A nanobody against a gammaproteobacterial nuclease domain protein

The target is a nuclease domain-containing protein from Gammaproteobacteria, and the chain used here may be a single domain of it.

Target sequence: MSEITDSAAGAACELRLPGHCNWNSETTVACHLRLPGVAGTALKPSDLLTVRGCSACHDVIDGRAATDISRGELDRFILEAFCRTLLAYEREGLIEVVE

Starting nanobody: DVQLVESGGGLVQAGGSLRVSCAASGRIDDIFLMGWFRQAPGKEREFVAAILWKNNSTYYADSVKGRFTISRDSAKNTVYLQMNSLKPEDTAVYYCAAVTLSRDPRTGEEKRKLYWGQGTQVTVSS

Computed backbone of the complex, before any changes:
């Protein structure tokens, strides 16, 4: 288990899916990034490509919970969450940053 | 390593347009994503727009969707942000970012690196 995946415990949900997000940081995990084109690459599922999501948002993006959010909007929320999570990882010293 | 050089910022009146660009050089083979973030005075840096390198899919923050367009010139390894209908709240330093992903084939150790450009100031006056 990596330092990145361990860091999700207690962190804010970055997915923030309208009508779904439970805002409960106790349930936050590092969710694997699921976007078109990423699934079709040689890119391995890893904690490098993760977004912080609460249990409710996680269930939606993994397809376990139903949603009225369109696929296109869901992909947008996922990428925004990835970018917000990336900034959190930088702030917390969890990734290498080159300026 | 990757180096990022931004250009194109400036002062513009509300309702106007600007185009910023970011040229990437060096070890560009591992780029997963390039994009733009911005930081207004007293605020945290925030996501603006991104383009996935493999398939050129584009994504935007809600606050800029429909006004800003990210694009890529693959021959020059350059991304552009066309900013239309600018508002005073768009005033910020705009940073180009690149995310690279690599894996050490011997150890399997995954490396994720975040690269920042120097930033370019965009100021929108009312």
């Amino acid at each position: 288990m990596s330092e990145i995946t361990d860091s999700a415990a207690g962190a804010a949900c970055e997915l923030r899916l309208p009508g779904h997000c439970n805002w409960n940081s106790e349930t936050t995990v590092a969710c694997h990034l699921r976007l078109p084109g990423v699934a079709g690459t040689a890119l391995k599922p890893s904690d490098l490509l993760t977004v912080r999501g609460c249990s409710a948002c996680h269930d939606v993006i993994d397809g376990r919970a139903a949603t009225d959010i369109s696929r296109g909007e869901l992909d947008r929320f996922i990428l925004e969450a990835f970018c917000r999570t990336l900034l959190a990882y930088e702030r917390e010293g969890l990734i290498e940053v080159v300026e | 390593d990757v180096q990022l050089v931004e250009s194109g910022g400036g002062l513009v009146q509300a309702g106007g347009s600007l185009r910023v660009s970011c040229a990437a050089s060096g070890r560009i083979d591992d780029i997963f994503l390039m994009g733009w973030f911005r930081q207004a005075p007293g605020k945290e840096r925030e996501f603006v727009a991104a383009i996935l390198w493999k398939n050129n899919s584009t994504y935007y923050a809600d606050s800029v969707k429909g006004r800003f367009t990210i694009s890529r010139d693959s021959a020059k390894n350059t991304v552009y942000l066309q900013m239309n209908s600018l508002k005073p709240e768009d005033t910020a330093v705009y940073y180009c970012a690149a995310v690279t992903l690599s894996r050490d084939p011997r150890t399997g150790e995954e490396k994720r690196k975040l690269y920042w450009g120097q930033g370019t100031q965009v100021t929108v006056s009312s």

The site covers a helical face running from target Asp75 to Arg91, loops around Leu33 to Val38 and Ser46 to Leu49, and the tail from Ile95 to Glu99. Numbering is sequential along each chain and follows no antibody scheme. All the complexes are computer models, so structures and outcomes alike are predictions, not measurements. Each design is built on the best one so far, the incumbent, and ranked against it.

The first design puts asparagine in place of binder Phe32, phenylalanine in place of Tyr59, isoleucine in place of Leu101 and threonine in place of Ser102. Phe32 sits against target Leu33, Val38, Leu49 and Phe82, Tyr59 against Leu35, Asp75 and Leu79, and Leu101 against Leu43, Leu48 and Leu49; Ser102 has no lasting contact. The design ranks far lower and cannot be placed reliably on the target. A polar amide among hydrophobic residues is a plausible cause, though any of the mutations could contribute.

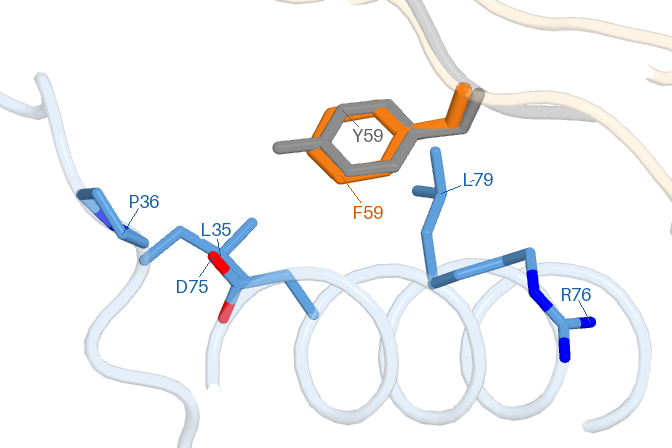
Phenylalanine in place of binder Tyr59 near target Leu35, Asp75 and Leu79, with the old side chain gray, the new one orange and target residues blue. Only one of the repeated predictions is pictured each time, with dashes for its possible hydrogen bonds; the text goes by what most predictions agree on, which may be fewer bonds.

Next comes glycine in place of binder Val99, a CDR3 residue that only grazes target Leu86. This ranks far lower, with an uncertain binding position. So faint a contact hardly explains the loss; valine may support the loop's shape, which flexible glycine would loosen.

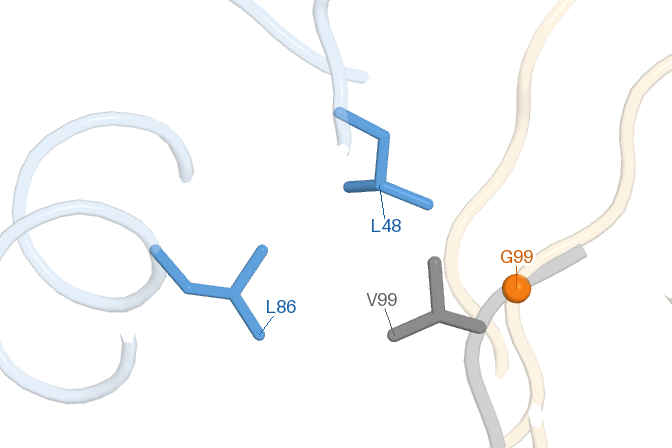
Glycine in place of binder Val99, with target Leu48 and Leu86.

In CDR1, arginine goes in place of binder Leu33, which rests on target Phe82. The result ranks far lower, and the model settles on no dependable complex. A charged group is probably costly to bury against this hydrophobic part of the helix.

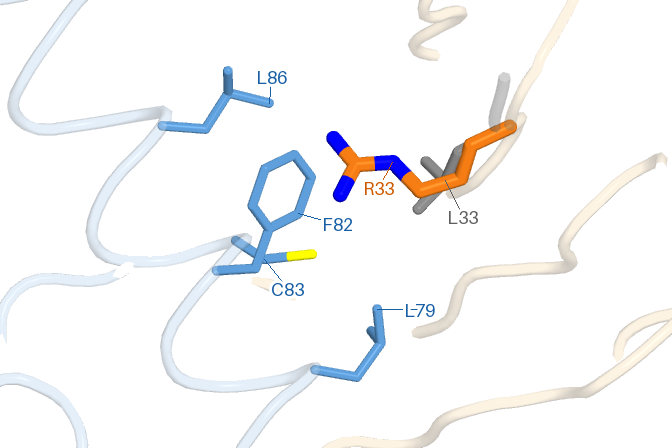
Arginine in place of binder Leu33, overlaid on the earlier pose, with target Leu79, Phe82, Cys83 and Leu86.

Aspartate in place of binder Arg103 reverses the charge of a residue lying against target Lys44, another positive side chain. The ranking is about the same, and the incumbent stays. Asp103 only brushes Lys44, and binder Asp62 loses its backbone hydrogen bond to target Glu80. The repulsion is removed but no salt bridge forms, suggesting that charge matters little here.

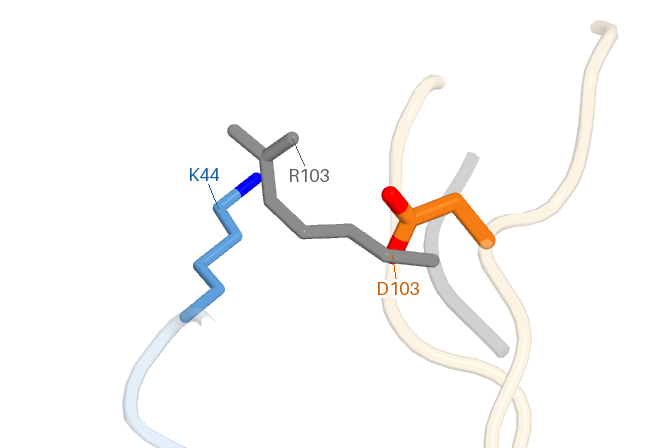
Aspartate in place of binder Arg103, beside target Lys44.

Isoleucine in place of binder Leu101 is now tried alone, where leucine meets target Leu43, Leu48 and Leu49. It ranks lower. Ile101 keeps Leu48 and Leu49 but misses Leu43, while binder Asp62 gains contact with target Arg76. Branching closer to the backbone may suit this patch less well, even with hydrophobicity unchanged.

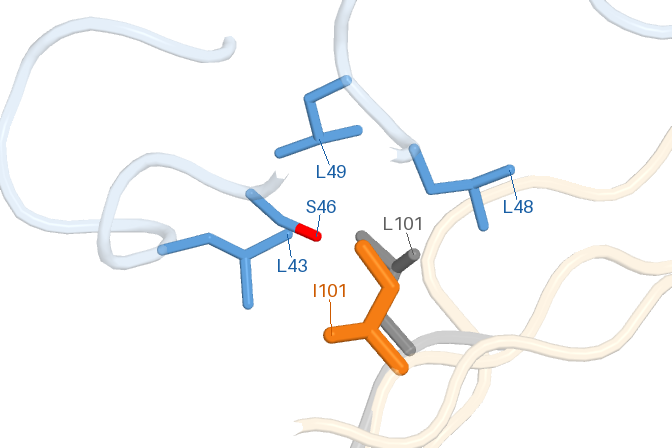
Isoleucine in place of binder Leu101, among target Leu43, Ser46, Leu48 and Leu49.

Another design combines methionine in place of binder Tyr59, glutamine in place of Arg103, valine in place of Lys111 and methionine in place of Tyr115. The tyrosines cover target Leu35, Asp75 and Leu79, and Val98, respectively; Arg103 adjoins Lys44, and Lys111 skims Leu48. It ranks far lower and yields no trustworthy arrangement. Losing both aromatic rings may be responsible, but the effects cannot be separated.

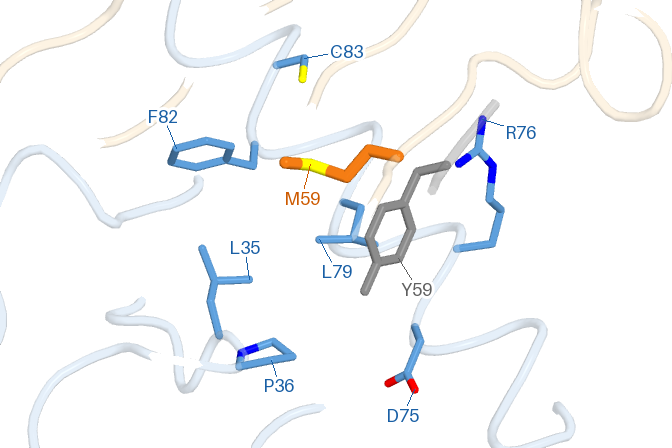
Methionine in place of binder Tyr59, near target Leu35, Asp75 and Leu79.

Methionine in place of binder Phe32 exchanges the ring between target Leu33, Val38, Leu49 and Phe82 for a flexible chain. This design ranks lower. Met32 retains only Leu49 and Phe82, and the Asp62 hydrogen bond to the target is lost. Binder Leu52, Asn55 and Arg112 pick up target Val38, Gly37 and Phe82, respectively, but a broad ring seems to fill this hollow better.

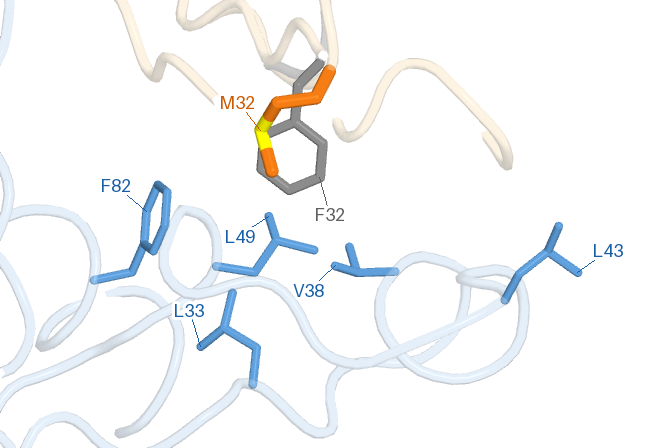
Methionine in place of binder Phe32, with target Leu33, Val38, Leu49 and Phe82.

In CDR2, histidine goes in place of binder Tyr59, whose ring spans target Leu35, Asp75 and Leu79. It ranks lower. His59 reaches only Leu79, and binder Asp62 again loses its hydrogen bond to target Glu80. The smaller, more polar ring likely covers too little of the surface.

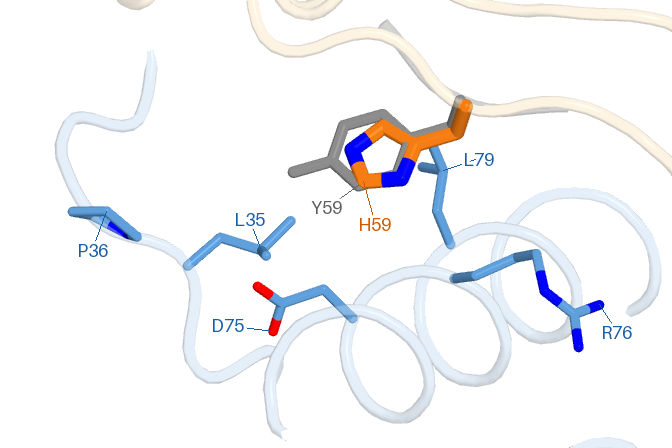
Histidine in place of binder Tyr59, near target Leu35, Asp75 and Leu79.

The next design has methionine in place of binder Leu33, glutamate in place of Lys54, alanine in place of Arg112 and isoleucine in place of Lys113. On the target, Leu33 touches Phe82, Lys54 grazes Gly37 and Thr41, Arg112 lies along Ile4, Leu48 and Ile95, and Lys113 meets Glu96. The combination ranks higher and becomes the incumbent, carrying all four mutations forward. Met33 and Ile113 keep the old partners, Glu54 skims Gly37 and Ala39, and Ala112 retains only Leu48. Binder Lys111 gains a salt bridge with target Glu96 and binder Glu110 a hydrogen bond to the Ser46 backbone, although binder Leu101 loses Leu48. The new polar bonds may help, as may removing arginine's charge from hydrophobic surroundings, but no single mutation can be credited.

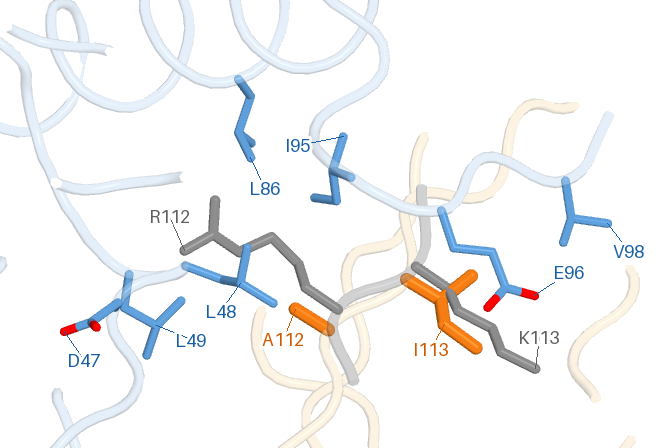
Alanine in place of binder Arg112 and isoleucine in place of Lys113, with target Leu48, Ile95 and Glu96.

Histidine in place of binder Leu52 alters a residue in light contact with target Leu35, Pro36 and Leu79. The design ranks far lower, its placement unresolved. A rigid, polar ring may fit poorly in this nonpolar space or disturb CDR2.

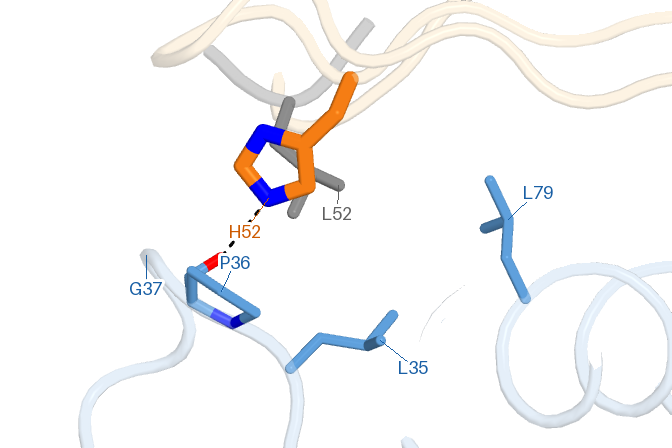
Histidine in place of binder Leu52, with target Leu35, Pro36, Gly37 and Leu79.

Isoleucine then goes in place of binder Leu114, which touches target Val97 and forms backbone-to-backbone hydrogen bonds with Glu96 and Val98. It ranks far lower. Ile114 keeps all these interactions, and binder Glu110 merely moves its hydrogen bond from the backbone of target Ser46 to the side chain. The contacts leave the drop unexplained.

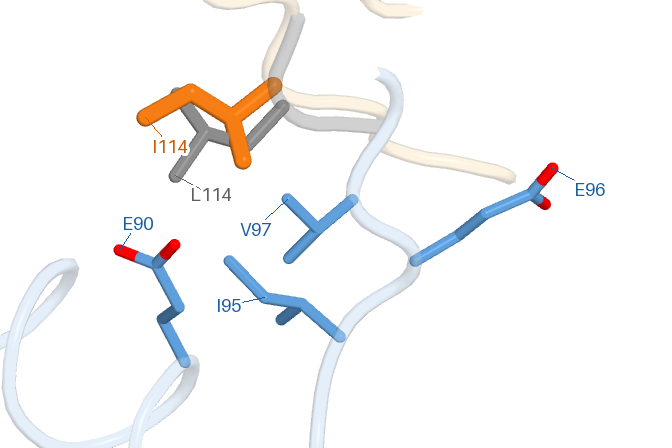
Isoleucine in place of binder Leu114, with target Glu90, Ile95, Glu96 and Val97.

Another design uses arginine in place of binder Ala50, glycine in place of Ser57, tyrosine in place of Leu114 and leucine in place of Tyr115. Ala50 and Ser57 lightly touch target Leu79 and Pro36, respectively, while Leu114 and Tyr115 line the target's tail from Glu96 to Val98. This ranks far lower, with no reliable docking. Crowding by arginine near Leu79 and disruption along the tail are both possible.

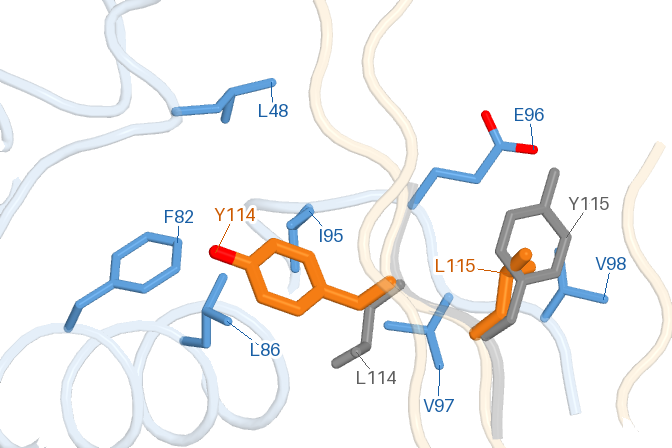
Tyrosine in place of binder Leu114 and leucine in place of Tyr115, overlaid on the earlier pose, with target Ile95 to Val98.

Next, histidine goes in place of binder Ser57, arginine in place of Tyr59, histidine in place of Val99 and isoleucine in place of Leu101. In the incumbent, Ser57 grazes target Pro36, Tyr59 contacts Asp75 and Leu79, Val99 grazes Leu86, and Leu101 meets Leu49. The design ranks far lower and its orientation is doubtful. It disturbs three positions already sensitive to single mutations, so the cost may be shared.

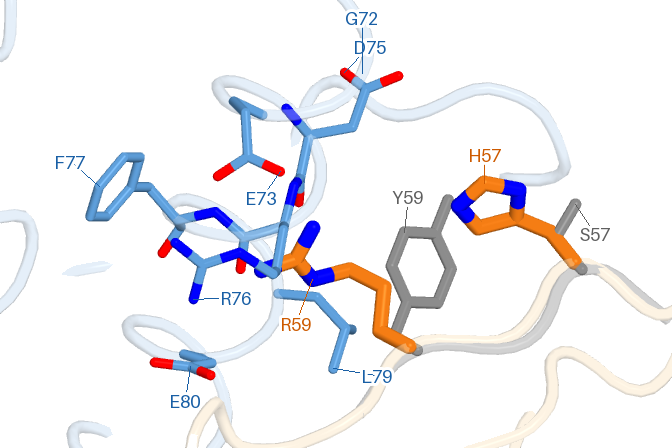
Arginine in place of binder Tyr59 and histidine in place of Ser57, overlaid on the earlier pose, with target Asp75, Arg76, Leu79 and Glu80.

Alanine in place of binder Met33 shortens the side chain resting on target Phe82. The ranking is far lower. Ala33 makes no persistent contact with the target. Taken with the arginine result, this suggests a need for both reach and nonpolar character.

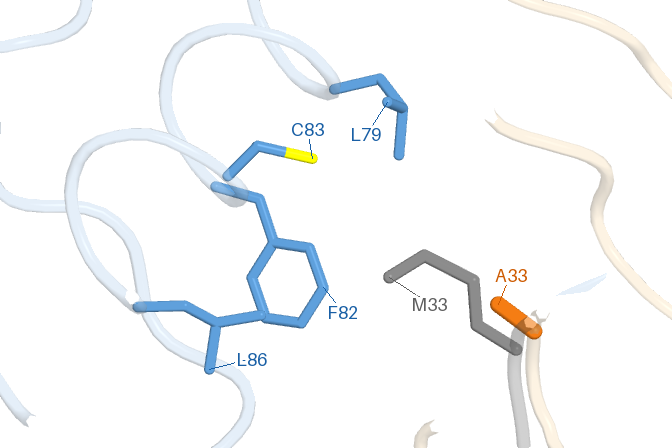
Alanine in place of binder Met33, with target Leu79, Phe82, Cys83 and Leu86.

A further design places isoleucine in place of binder Met33, valine in place of Arg103, valine in place of Ala112 and histidine in place of Leu114. Met33 contacts target Phe82, Ala112 contacts Leu48, and Leu114 pairs with the tail; Arg103 now has no steady partner. It ranks far lower, without a convincing complex. The mutations at the sensitive positions 33 and 114 are likely suspects, though neither is isolated.

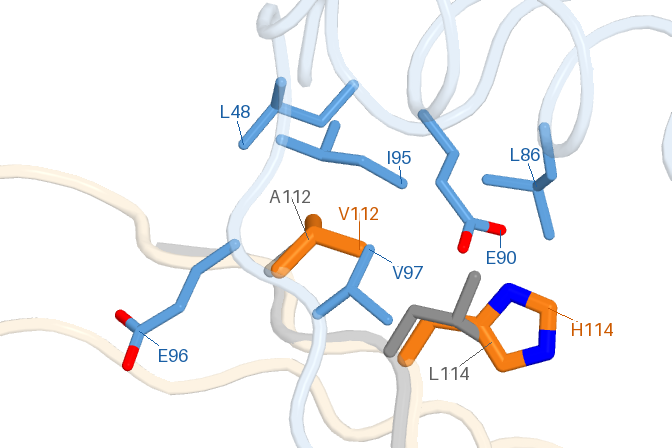
Histidine in place of binder Leu114 and valine in place of Ala112, with target Leu48, Leu86, Ile95 and Val97.

Leucine in place of binder Ala50 is then combined with aspartate in place of each of Leu101, Arg103 and Tyr115. Ala50 skims target Leu79, Leu101 touches Leu49, Tyr115 touches Val98, and Arg103 is free. The design ranks far lower. The nanobody binds in a different modelled pose, with Leu50 against target Pro18, Asp101 in a salt bridge with Arg16, and the other new aspartates unengaged. Charges replacing hydrophobic contacts probably make the original site unattractive.

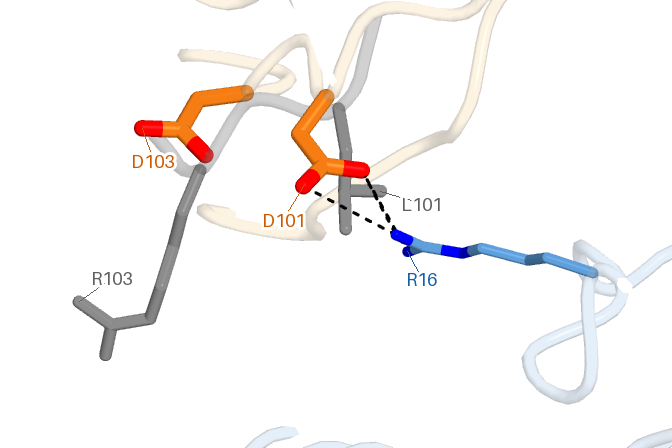
Aspartate in place of binder Leu101 and Arg103, with the old binder overlaid on the new pose near target Arg16.

Methionine in place of binder Ala112 lengthens a side chain that touches only target Leu48. This ranks higher and is kept as the new incumbent. Met112 reaches both Leu48 and Leu86, binder Leu101 regains Leu48, and the hydrogen bond from binder Glu110 shifts to the side chain of target Ser46. A long, uncharged chain appears to fill the space between the target's loop and helix that alanine leaves open.

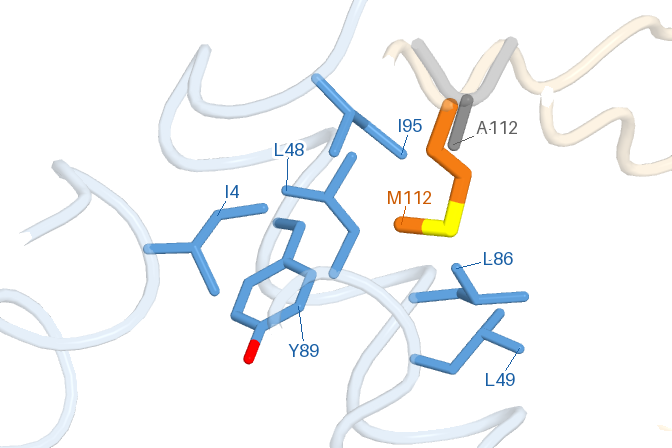
Methionine in place of binder Ala112, with target Leu48, Leu49, Leu86 and Ile95.

Within CDR3, tyrosine goes in place of both Leu101 and Glu110, leucine in place of Ile113 and isoleucine in place of Leu114. Leu101 touches target Ser46, Leu48 and Leu49, Glu110 hydrogen bonds to Ser46 and touches Leu48, Ile113 meets Glu96, and Leu114 lies on Ile95 and Val97. The design ranks far lower. Tyr101 adds Leu43 and a hydrogen bond to the Lys44 backbone, Leu113 adds Val98, and Ile114 trades Val97 for Leu86. Tyr110, however, touches only Lys44, and binder Phe32 loses target Leu33 and Leu49. The new contacts seem not to repay these losses, and Ile114 was already costly alone.

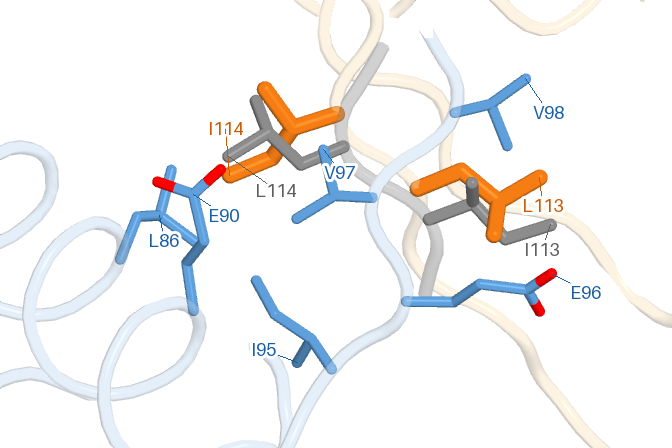
Isoleucine in place of binder Leu114 and leucine in place of Ile113, with target Leu86 and Ile95 to Val98.

Another design has proline in place of binder Ala50, histidine in place of Tyr59, serine in place of Ile113 and phenylalanine in place of Leu114. Ala50 grazes target Leu79, Tyr59 covers Leu35, Asp75 and Leu79, Ile113 meets Glu96, and Leu114 pairs with the tail. It ranks lower. The pose shifts, with Pro50 against Leu79 and Cys83 and His59 moving to Arg76 and a hydrogen bond with Glu80. Ser113 loses contact, while Phe114 adds Leu86 but drops the backbone bond to Glu96. Binder Asn55 also loses its bond to target Pro36. Weaker anchoring at both the tail and the loop may outweigh the gains.

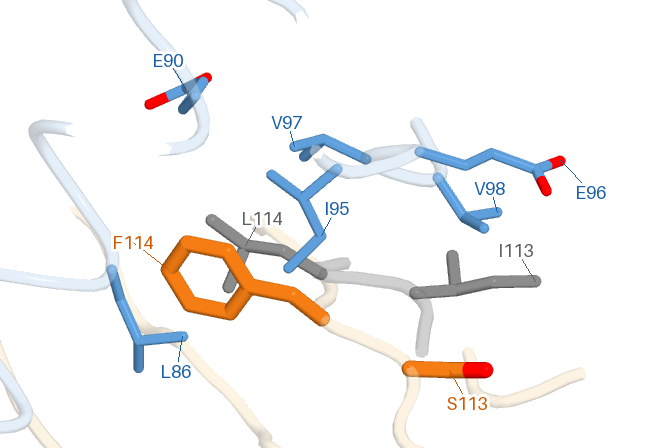
Phenylalanine in place of binder Leu114 and serine in place of Ile113, with target Leu86 and Ile95 to Val98.

The best design overall is the incumbent carrying Met33, Glu54, Met112 and Ile113. It ranks far higher than the starting nanobody, and its interface is predicted with confidence.

Final sequence: DVQLVESGGGLVQAGGSLRVSCAASGRIDDIFMMGWFRQAPGKEREFVAAILWENNSTYYADSVKGRFTISRDSAKNTVYLQMNSLKPEDTAVYYCAAVTLSRDPRTGEEKMILYWGQGTQVTVSS

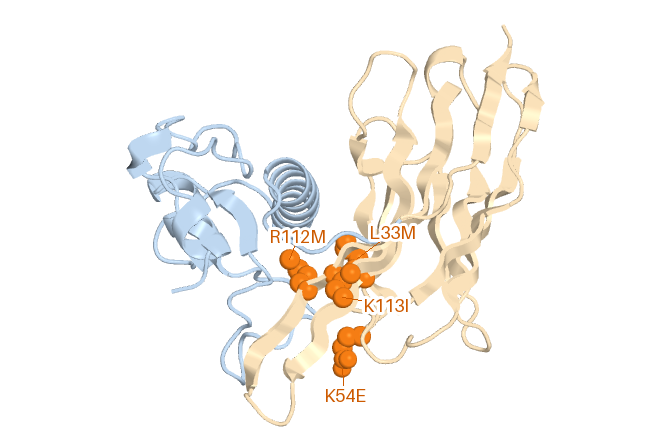
The final complex, with the target pale blue, the binder pale orange and the side chains that differ from the start as orange spheres.

For this target, the predictions favor a broad hydrophobic surface with closely fitted side chains. Binder position 32 prefers an aromatic ring among target Leu33, Val38, Leu49 and Phe82, position 33 a nonpolar chain long enough to reach Phe82, and position 59 tyrosine across Leu35, Asp75 and Leu79. Leucine at 101 and methionine at 112 cover the patch around target Leu48, with the methionine extending to Leu86. Framework Phe37 and Phe47, never varied, lie on the helix.

Along the target's tail, the favored arrangement keeps binder Leu114 and Trp116 hydrogen bonded to the backbone, with Ile113 and Tyr115 against Glu96 and Val98. Polar links complete the modelled interface, from binder Asn55 to target Pro36, Glu110 to Ser46, Lys111 to Glu96 and Trp116 to Glu90. The predictions argue against charge or a very small side chain at binder position 33, histidine at 52 or 59, glycine at 99, and isoleucine at 101 or 114. Even residues that scarcely meet the target, such as binder Leu52 and Val99, appear worth preserving.